The starting design is an 81-residue minibinder set against a polyketide cyclase from the Terrabacteria group. All structures and outcomes described here are computed, and none has been confirmed by experiment.

Target sequence: MTVSVEIETRIGRPPTQVFEALVDVERWPAWLIASGIVRVERLDPGPLQAGSRLRIEQTVAGRSTVLDGSVTVLAPGAAFGLRGRDKDGVTIEIDAVIAADDLATRLRWSVRIGLPLRYRMFESMVAPQARRAAALDLEAFKRRLESVAG

Starting design: DDDDDDDDMRIRVRADDGEEVEATLAEALDPEAQAEEALRAEKEFLKHAKKIGPPEALYFASKFFPREQVESFRRAAELAQ

Structure prediction before any mutation:
């Protein structure tokens, strides 16, 4: 069983600009704030690609957690995917799909959270919080992109 | 700004049993719904804290919930002793 959140939003910027912002993973702390992302380290040299490894540091309520992440999909201008796991067996899957909508972008952002068996009873508790965090973070992402003078 | 592009955001939440709920940004962030969710979360927290113990339940909650709510969970567990 998993917690799943999907957000679809329109961003008033071209798809290339939206995609470049999404895959600028070291800048994620600037907008993934409610999700608590405080640092992302790229572990492999060269351009980001499928298979690239990320060390993702998360702090919520003052507790630090490290996710070992890997890029699952990188299709320029169109799609980005990531899978991560922490030491307790919590898994995160993120998928972003981008399409042109006239001169703007339609973004579909999906988050799936997998809880290990001993924590499965918490799924109903986590789902509303995950929805709220994703909504706040995507709203921040949209506003950040749209605030750059066009 | 309040009434403009923010209404373009649609949020779909899916439970693993296939149920989907769709909401706008304003509906997803409704303060009244948040208060109800917080009370329900506290109830679920206490139920699970009895099963796995408050320290482990608080450890797990701190991965997902903001500090204020984790503090509320802690206080509720103390009162239930």
């Amino acid at each position: 069983m998993t917690v799943s959140v999907e957000i679809e939003t329109r961003i008033g910027r071209p798809p290339t600009q939206v995609f470049e912002a999404l895959v600028d993973v070291e800048r994620w702390p600037a907008w993934l704030i409610a999700s608590g992302i405080v640092r992302v380290e790229r572990l492999d040299p060269g351009p980001l690609q499928a298979g690239s490894r990320l060390r993702i540091e998360q702090t919520v309520a003052g507790r630090s957690t490290v996710l070992d992440g890997s890029v699952t999909v990188l299709a320029p201008g169109a799609a980005f995917g990531l899978r991560g796991r922490d030491k307790d067996g919590v898994t995160i899957e993120i998928d972003a799909v981008i399409a042109a909508d006239d001169l703007a972008t339609r973004l579909r952002w999906s988050v799936r959270i997998g809880l290990p068996l001993r924590y499965r009873m918490f799924e109903s508790m986590v789902a509303p919080q995950a929805r709220r965090a994703a909504a706040l973070d995507l709203e921040a992402f949209k506003r950040r992109l749209e605030s750059v003078a066009g | 700004d309040d009434d403009d592009d923010d209404d373009d955001m649609r949020i779909r939440v899916r439970a693993d049993d296939g149920e989907e709920v769709e909401a706008t940004l304003a509906e997803a962030l409704d303060p009244e719904a948040q208060a109800e969710e917080a009370l329900r979360a506290e109830k679920e927290f206490l139920k699970h804290a009895k099963k796995i113990g408050p320290p482990e339940a608080l450890y797990f909650a701190s991965k997902f919930f903001p500090r204020e709510q984790v503090e509320s969970f802690r206080r509720a567990a103390e009162l239930a002793q």

After an acidic tail, the binder's first strand pairs with the target's strand from Ser4 to Glu8. Binder helices 1 and 2 lie against the helical stretch from Met121 to Glu139 of the target. In helix 3, binder Phe60 and Phe64 meet a hydrophobic patch around target Leu115 and Val126, while binder Glu56, Tyr59 and Lys63 make polar contacts nearby. This design is the initial baseline, and a candidate replaces the baseline only by improving on it. Mutations always refer to the binder.

## Candidate 1

The D8Q+M9E mutations are predicted to spare affinity for the target. Binder Met9, just before the first strand, rests against target Ile7, Thr9, Leu138 and Glu139. Glutamate gives up most of this packing but hydrogen-bonds to target Thr9 and forms a salt bridge with Lys142, which may compensate. Binder position 8 remains peripheral.

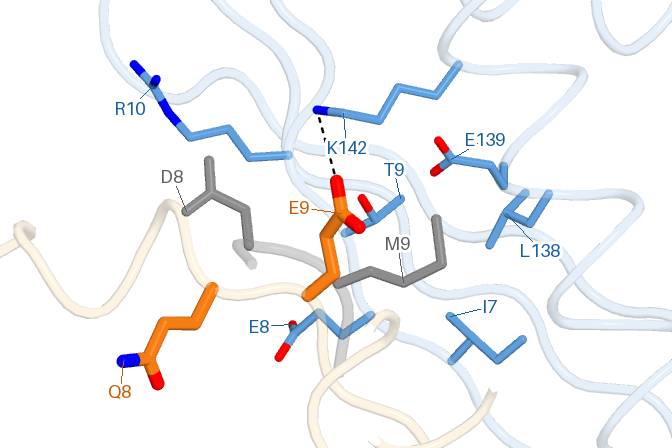
M9E and D8Q near target Ile7, Thr9, Leu138 and Lys142, with old side chains in gray, new ones in orange and target residues in blue. Dashes in these pictures mark polar contacts in a single prediction; only those that persist from model to model count as bonds in the text.

## Candidate 2

According to the prediction, the D1T+A41K variant binds worse than the baseline. Binder position 1 stays clear of the target, and Lys41 in helix 2 only grazes target Met125 and Gln129. Binder Gln34 loses contact with target Arg132, so the longer side chain may shift the helix, but the contacts offer no firm explanation.

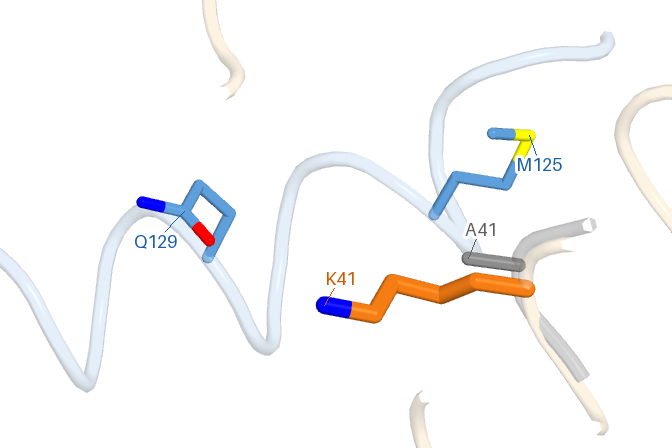
A41K beside target Met125 and Gln129.

## Candidate 3

D1G+D8G+E56A+P66F destabilizes the modelled complex. Binder Ala56 cannot reproduce the glutamate's salt bridge to target Arg118 and also loses contact with Tyr119. Binder Phe66 reaches target Ala34 and Arg132, but replaces a proline that may shape the loop after helix 3. Either change could contribute, while the tail glycines alter little at the interface.

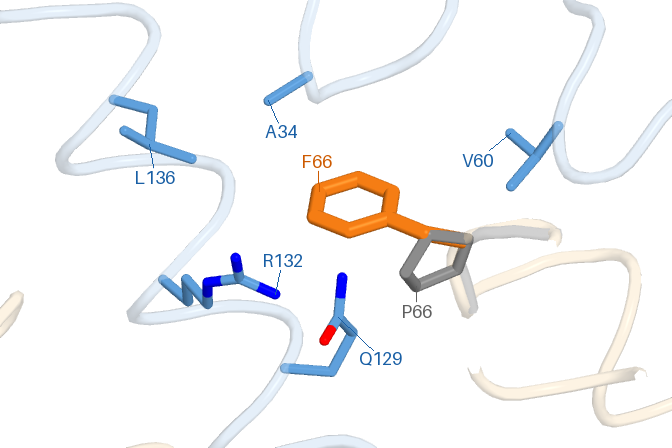
P66F with target Ala34, Gln129 and Arg132.

## Candidate 4

For K51Q+E56Y, the predicted outcome is a loss of affinity. Binder position 51 does not engage the target in either form. Binder Tyr56 still lies against target Tyr119 but has no charge to pair with Arg118, suggesting that an acid suits this site better than an aromatic ring.

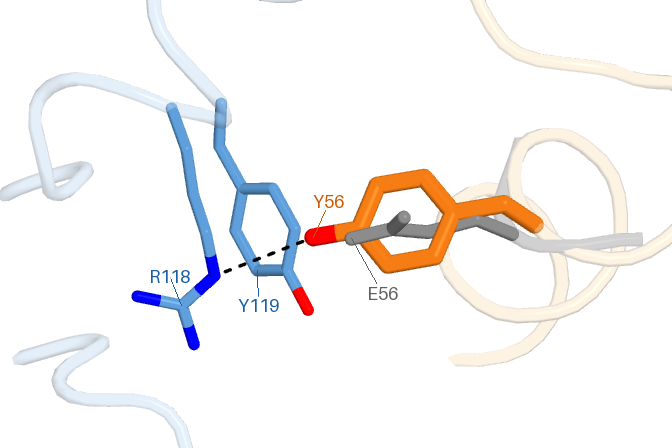
E56Y next to target Arg118 and Tyr119.

## Candidate 5

Predicted affinity after I52V+F60M+K63L+F73Q stands far below that of the baseline. The binder cannot be placed reliably, so only the original contacts can be read. Binder Ile52, Phe60 and Phe73 cover hydrophobic surface that includes target Phe122 and Met125, and binder Lys63 pairs with target Asp86 and Asp88. Disturbing the packing and the charge pairing together probably removes too much support.

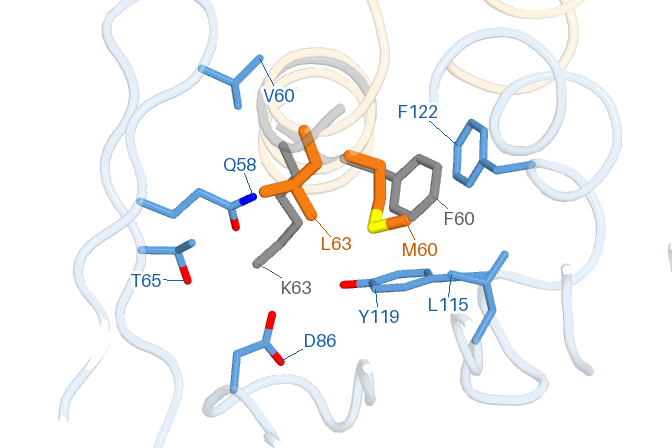
F60M and K63L with target Asp86, Leu115, Tyr119 and Phe122.

## Candidate 6

After R12Y+D16R+S62A+F65W, the binder is expected to bind about as well as the baseline. Binder Tyr12 keeps the backbone hydrogen bond to target Glu6 but loses the salt bridge, and binder Arg16 releases the target's N-terminus. Binder Ala62 stays against target Arg63, while the larger Trp65 adds target Val126 to its contacts with Met125 and Gln129. Small gains and losses may cancel.

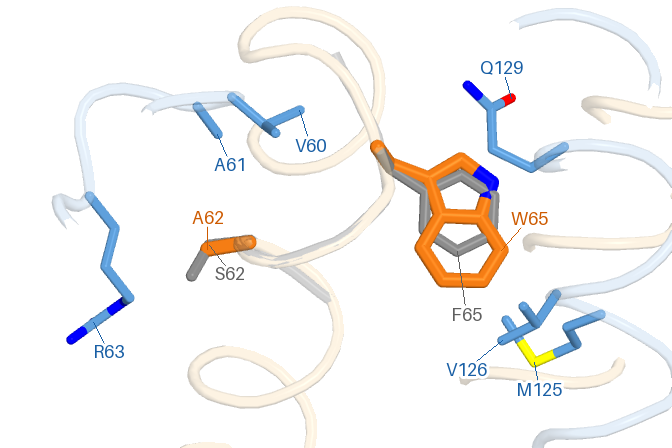
F65W and S62A with target Arg63, Met125, Val126 and Gln129.

## Candidate 7

The A15Y+L29R+Y59R+F73W mutations compromise predicted affinity. Binder Arg29 in helix 1 abandons the leucine's hydrophobic contact with target Leu136. Binder Arg59 trades the tyrosine's packing and hydrogen bond at target Asp88 for a salt bridge and hydrogen-bonds to Tyr119, but brings positive charge close to Arg118. Binder Tyr15 gains target Ala127 and binder Trp73 retains target Met125, apparently without offsetting these costs.

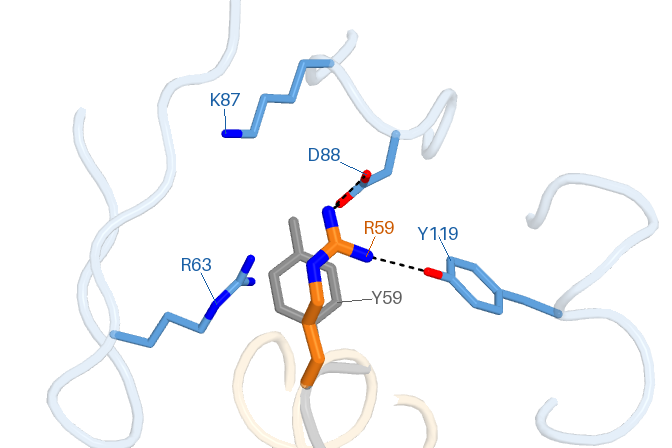
Y59R among target Arg63, Asp88 and Tyr119.

## Candidate 8

In the prediction, the D16E+L25R+E37D+E44D variant binds much as the baseline does. Binder Glu16 leaves the target's N-terminus and approaches the like-charged Glu123. Binder Arg25 exchanges contact with target Ala135 for a salt bridge to Glu139, though it sits near Arg143. In helix 2, the shorter Asp37 keeps its pairing with target Arg131 but not Arg132, and binder Asp44 still meets target Met125.

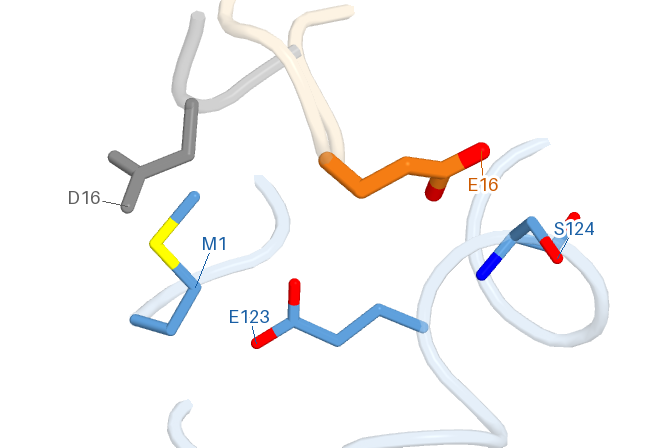
D16E near target Met1, Glu123 and Ser124, with the old binder laid onto the new pose.

## Candidate 9

E44R+F45Y+E56K+V70P severely destabilizes the predicted complex. No dependable binding arrangement emerges. In the baseline, binder Glu44 and Phe45 flank target Met125, binder Glu56 pairs with target Arg118, and binder Val70 touches target Ala61. Two charge reversals, an added hydroxyl and a proline within helix 4 are all plausible liabilities, and their effects cannot be separated.

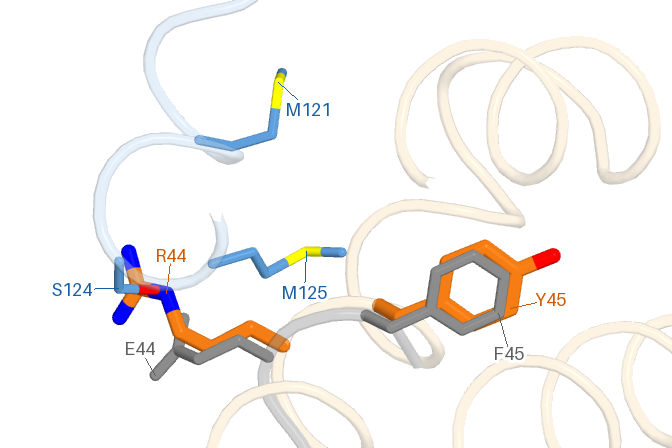
F45Y and E44R with target Met121, Ser124 and Met125.

## Candidate 10

For D8N+M9V+Y59E+F60V, the computed outcome is weaker binding. Binder Asn8 stays peripheral, and binder Val9 no longer reaches target Ile7, Leu138 or Glu139. Binder Glu59 pairs with target Arg63 but loses Asp88, whose charge it shares. Binder Val60 retains target Tyr119 and Phe122 but not Leu115 or Val126, and the neighboring Glu56 disengages. The losses are too widespread to assign to one mutation.

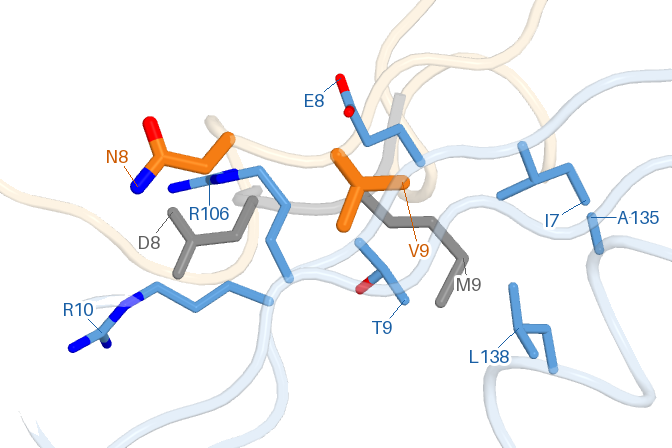
M9V and D8N with target Ile7, Glu8, Thr9 and Leu138.

## Candidate 11

Modelled affinity after E56I+Y59H falls below that of the baseline. Binder Ile56 forfeits the salt bridge to target Arg118 and only brushes Tyr119. Binder His59 hydrogen-bonds to target Arg63 and Asp88 but lacks the tyrosine's packing against them. Hydrogen bonds alone seem insufficient to replace what these two helix 3 residues provide.

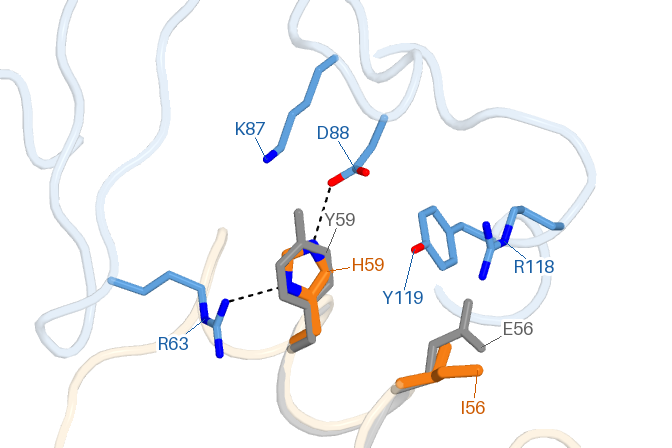
Y59H and E56I with target Arg63, Asp88, Arg118 and Tyr119.

## Candidate 12

After A15S+D16F+Y59E+F60V, the binder shows a predicted loss in affinity relative to the baseline. Binder Ser15 contributes little contact, while binder Phe16 settles against target Met1 and Glu123. In helix 3, Glu59 finds no lasting partner, Val60 covers less surface than phenylalanine, and Glu56 again lets go. The resemblance to candidate 10 points toward the shared Y59E+F60V pair without distinguishing its members.

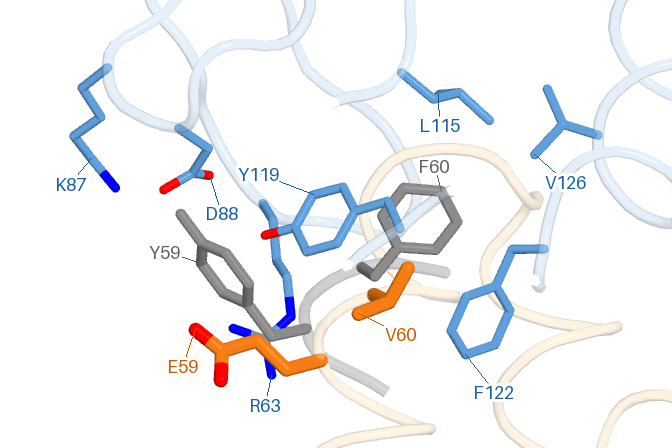
F60V and Y59E with target Arg63, Asp88, Tyr119 and Phe122.

## Candidate 13

The D6E+M9T+H48M+R67S mutations leave predicted affinity about the same. Binder Glu6 drops both an attraction to target Arg143 and a repulsion from Glu139. Binder Thr9 trades broad packing for a hydrogen bond to target Thr9. Binder Met48 keeps target Phe122 but loses the hydrogen bond to the Met121 backbone, and binder Ser67 largely withdraws from target Ala61. These contacts appear dispensable in this combination.

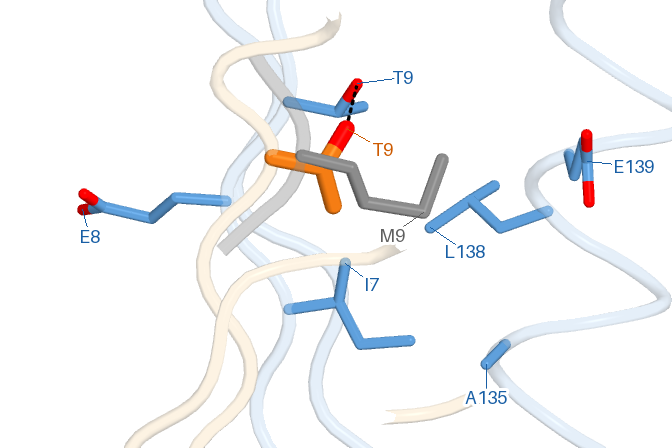
M9T with target Ile7, Thr9, Leu138 and Glu139.

## Candidate 14

The R10V+F64H variant is predicted to bind on a par with the baseline. Binder Val10 loses the backbone hydrogen bond to target Glu8, and binder Arg12 its salt bridge to target Glu6. The more polar His64 keeps target Val126 but not Ile113 or Leu115. New contacts from binder Lys63, Phe65 and Pro66 may make up the difference.

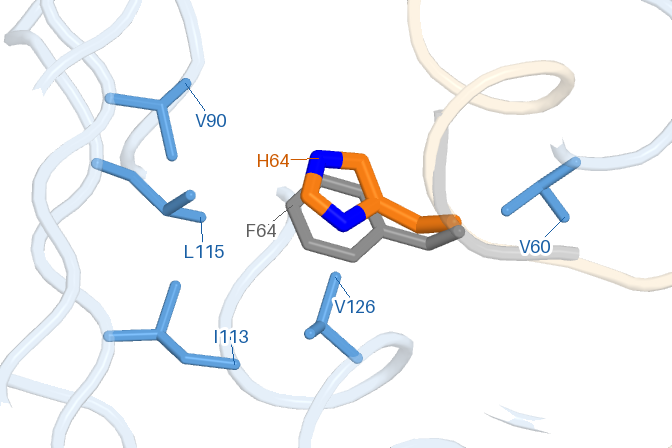
F64H with target Ile113, Leu115 and Val126.

## Candidate 15

E37P+Y59R makes the modelled complex less stable. Binder Pro37 loses the packing against target Pro128 and the salt bridges to Arg131 and Arg132, and it may distort helix 2. Binder Arg59 pairs with target Asp88 but provides none of the tyrosine's packing. Both changes could weaken the interface.

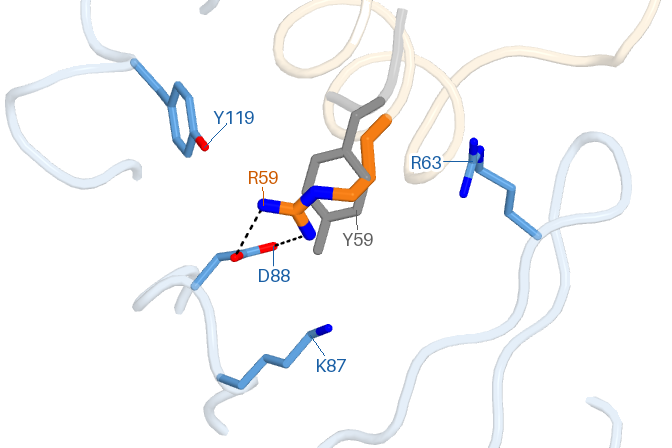
Y59R with target Arg63, Lys87 and Asp88.

## Candidate 16

For R12N+E56D, the prediction is no appreciable change in affinity. Binder Asn12 preserves the backbone hydrogen bond to target Glu6 without the salt bridge, as tyrosine did in candidate 6. Binder Asp56 loses target Tyr119 but still pairs with Arg118, consistent with a preference for an acid here. Binder Asp8 also gains a salt bridge to target Lys142.

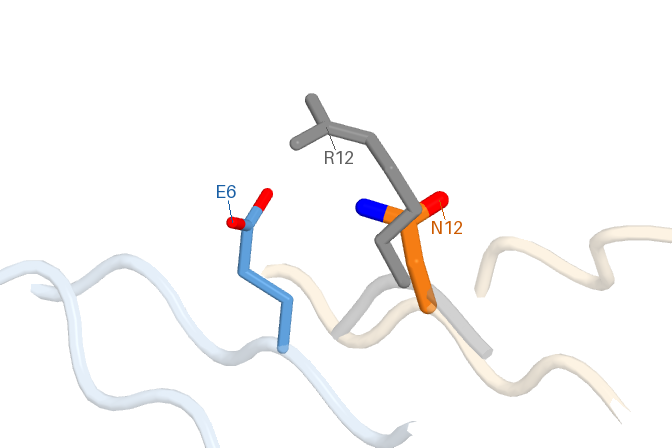
R12N opposite target Glu6.

## Candidate 17

Predicted affinity after R14K+A28V+Q34H+F60V rises above that of the baseline. Binder Lys14 maintains backbone pairing with target Ser4, and binder His34 stays against target Arg132. Val28 in helix 1 adds packing against target Arg131 and Arg132, whose long side chains offer nonpolar surface, and its backbone hydrogen bond moves from the first to the second.

Binder Val60 again touches only target Tyr119 and Phe122, and binder Glu56 loses its salt bridge, so neither the ring nor that bridge is essential. Unlike candidates 10 and 12, this one retains binder Tyr59. The packing by Val28 is a plausible source of the gain, although no variant isolates it. All four mutations carry forward into the new baseline.

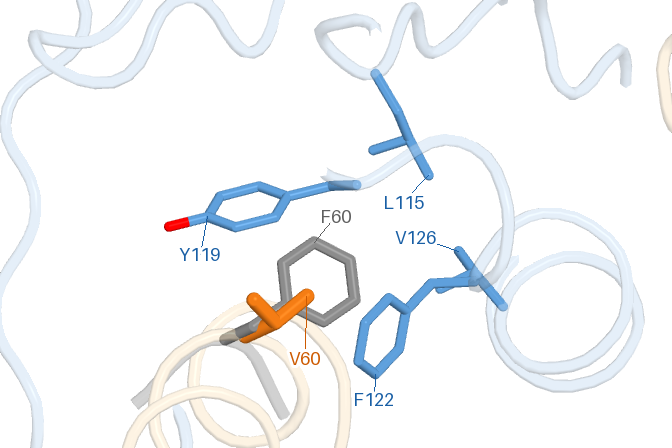
F60V with target Leu115, Tyr119, Phe122 and Val126.

## Candidate 18

After V13S+D16P, the binder shows a predicted gain in affinity over the new baseline. Binder position 13 shifts its contact from target Arg131 to Val5 on the paired strand. In the baseline, binder Asp16 touches target Met1 and lies close to the like-charged Glu123, whereas Pro16 rests against Ser124. Removing that repulsion and stiffening the loop may help, though the serine could also contribute. Both mutations are kept.

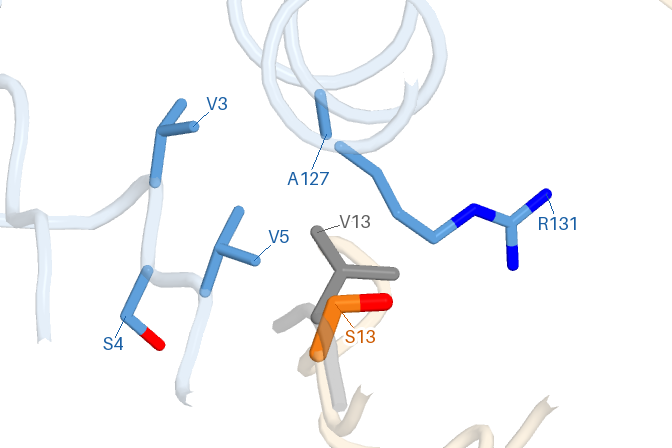
V13S with target Ser4, Val5 and Arg131.

## The final design and what the target favors

Candidate 18 is the best design overall. It carries V13S+R14K+D16P+A28V+Q34H+F60V relative to the start and is predicted to bind far better, with a confidently modelled interface.

Final design: DDDDDDDDMRIRSKAPDGEEVEATLAEVLDPEAHAEEALRAEKEFLKHAKKIGPPEALYVASKFFPREQVESFRRAAELAQ

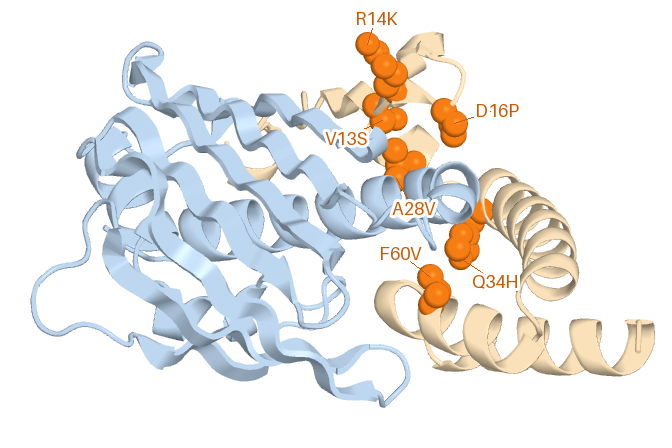
The whole final complex, with the target in pale blue, the binder in pale orange and the side chains that differ from the start as orange spheres.

The predictions favor a binder that pairs a strand with the target's Glu6 and Glu8 while covering the adjacent helical surface. The strand tolerates varied side chains at binder position 12, where the backbone bond persists. The best design places Val28 and His34 against target Arg132, an acid at position 37 beside target Arg131, and Leu29 against target Leu136. Its Ser13 and Pro16 are favored as a pair.

Hydrophobic side chains at binder positions 45, 52, 60, 65 and 73 cover target Phe122 and Met125, and valine can suffice at 60. At the polar edge, the predictions favor an acid at 56 near target Arg118 and Tyr119, tyrosine at 59 against target Arg63 and Asp88, and retention of Lys63 facing target Asp86 and Asp88.

Every candidate that replaces binder Tyr59 or removes the acid at 56 has lower predicted affinity, although always with other mutations present. The predictions also argue against proline at helical positions 37 and 70, and against replacing binder Ile52, Phe60, Lys63 and Phe73 all at once.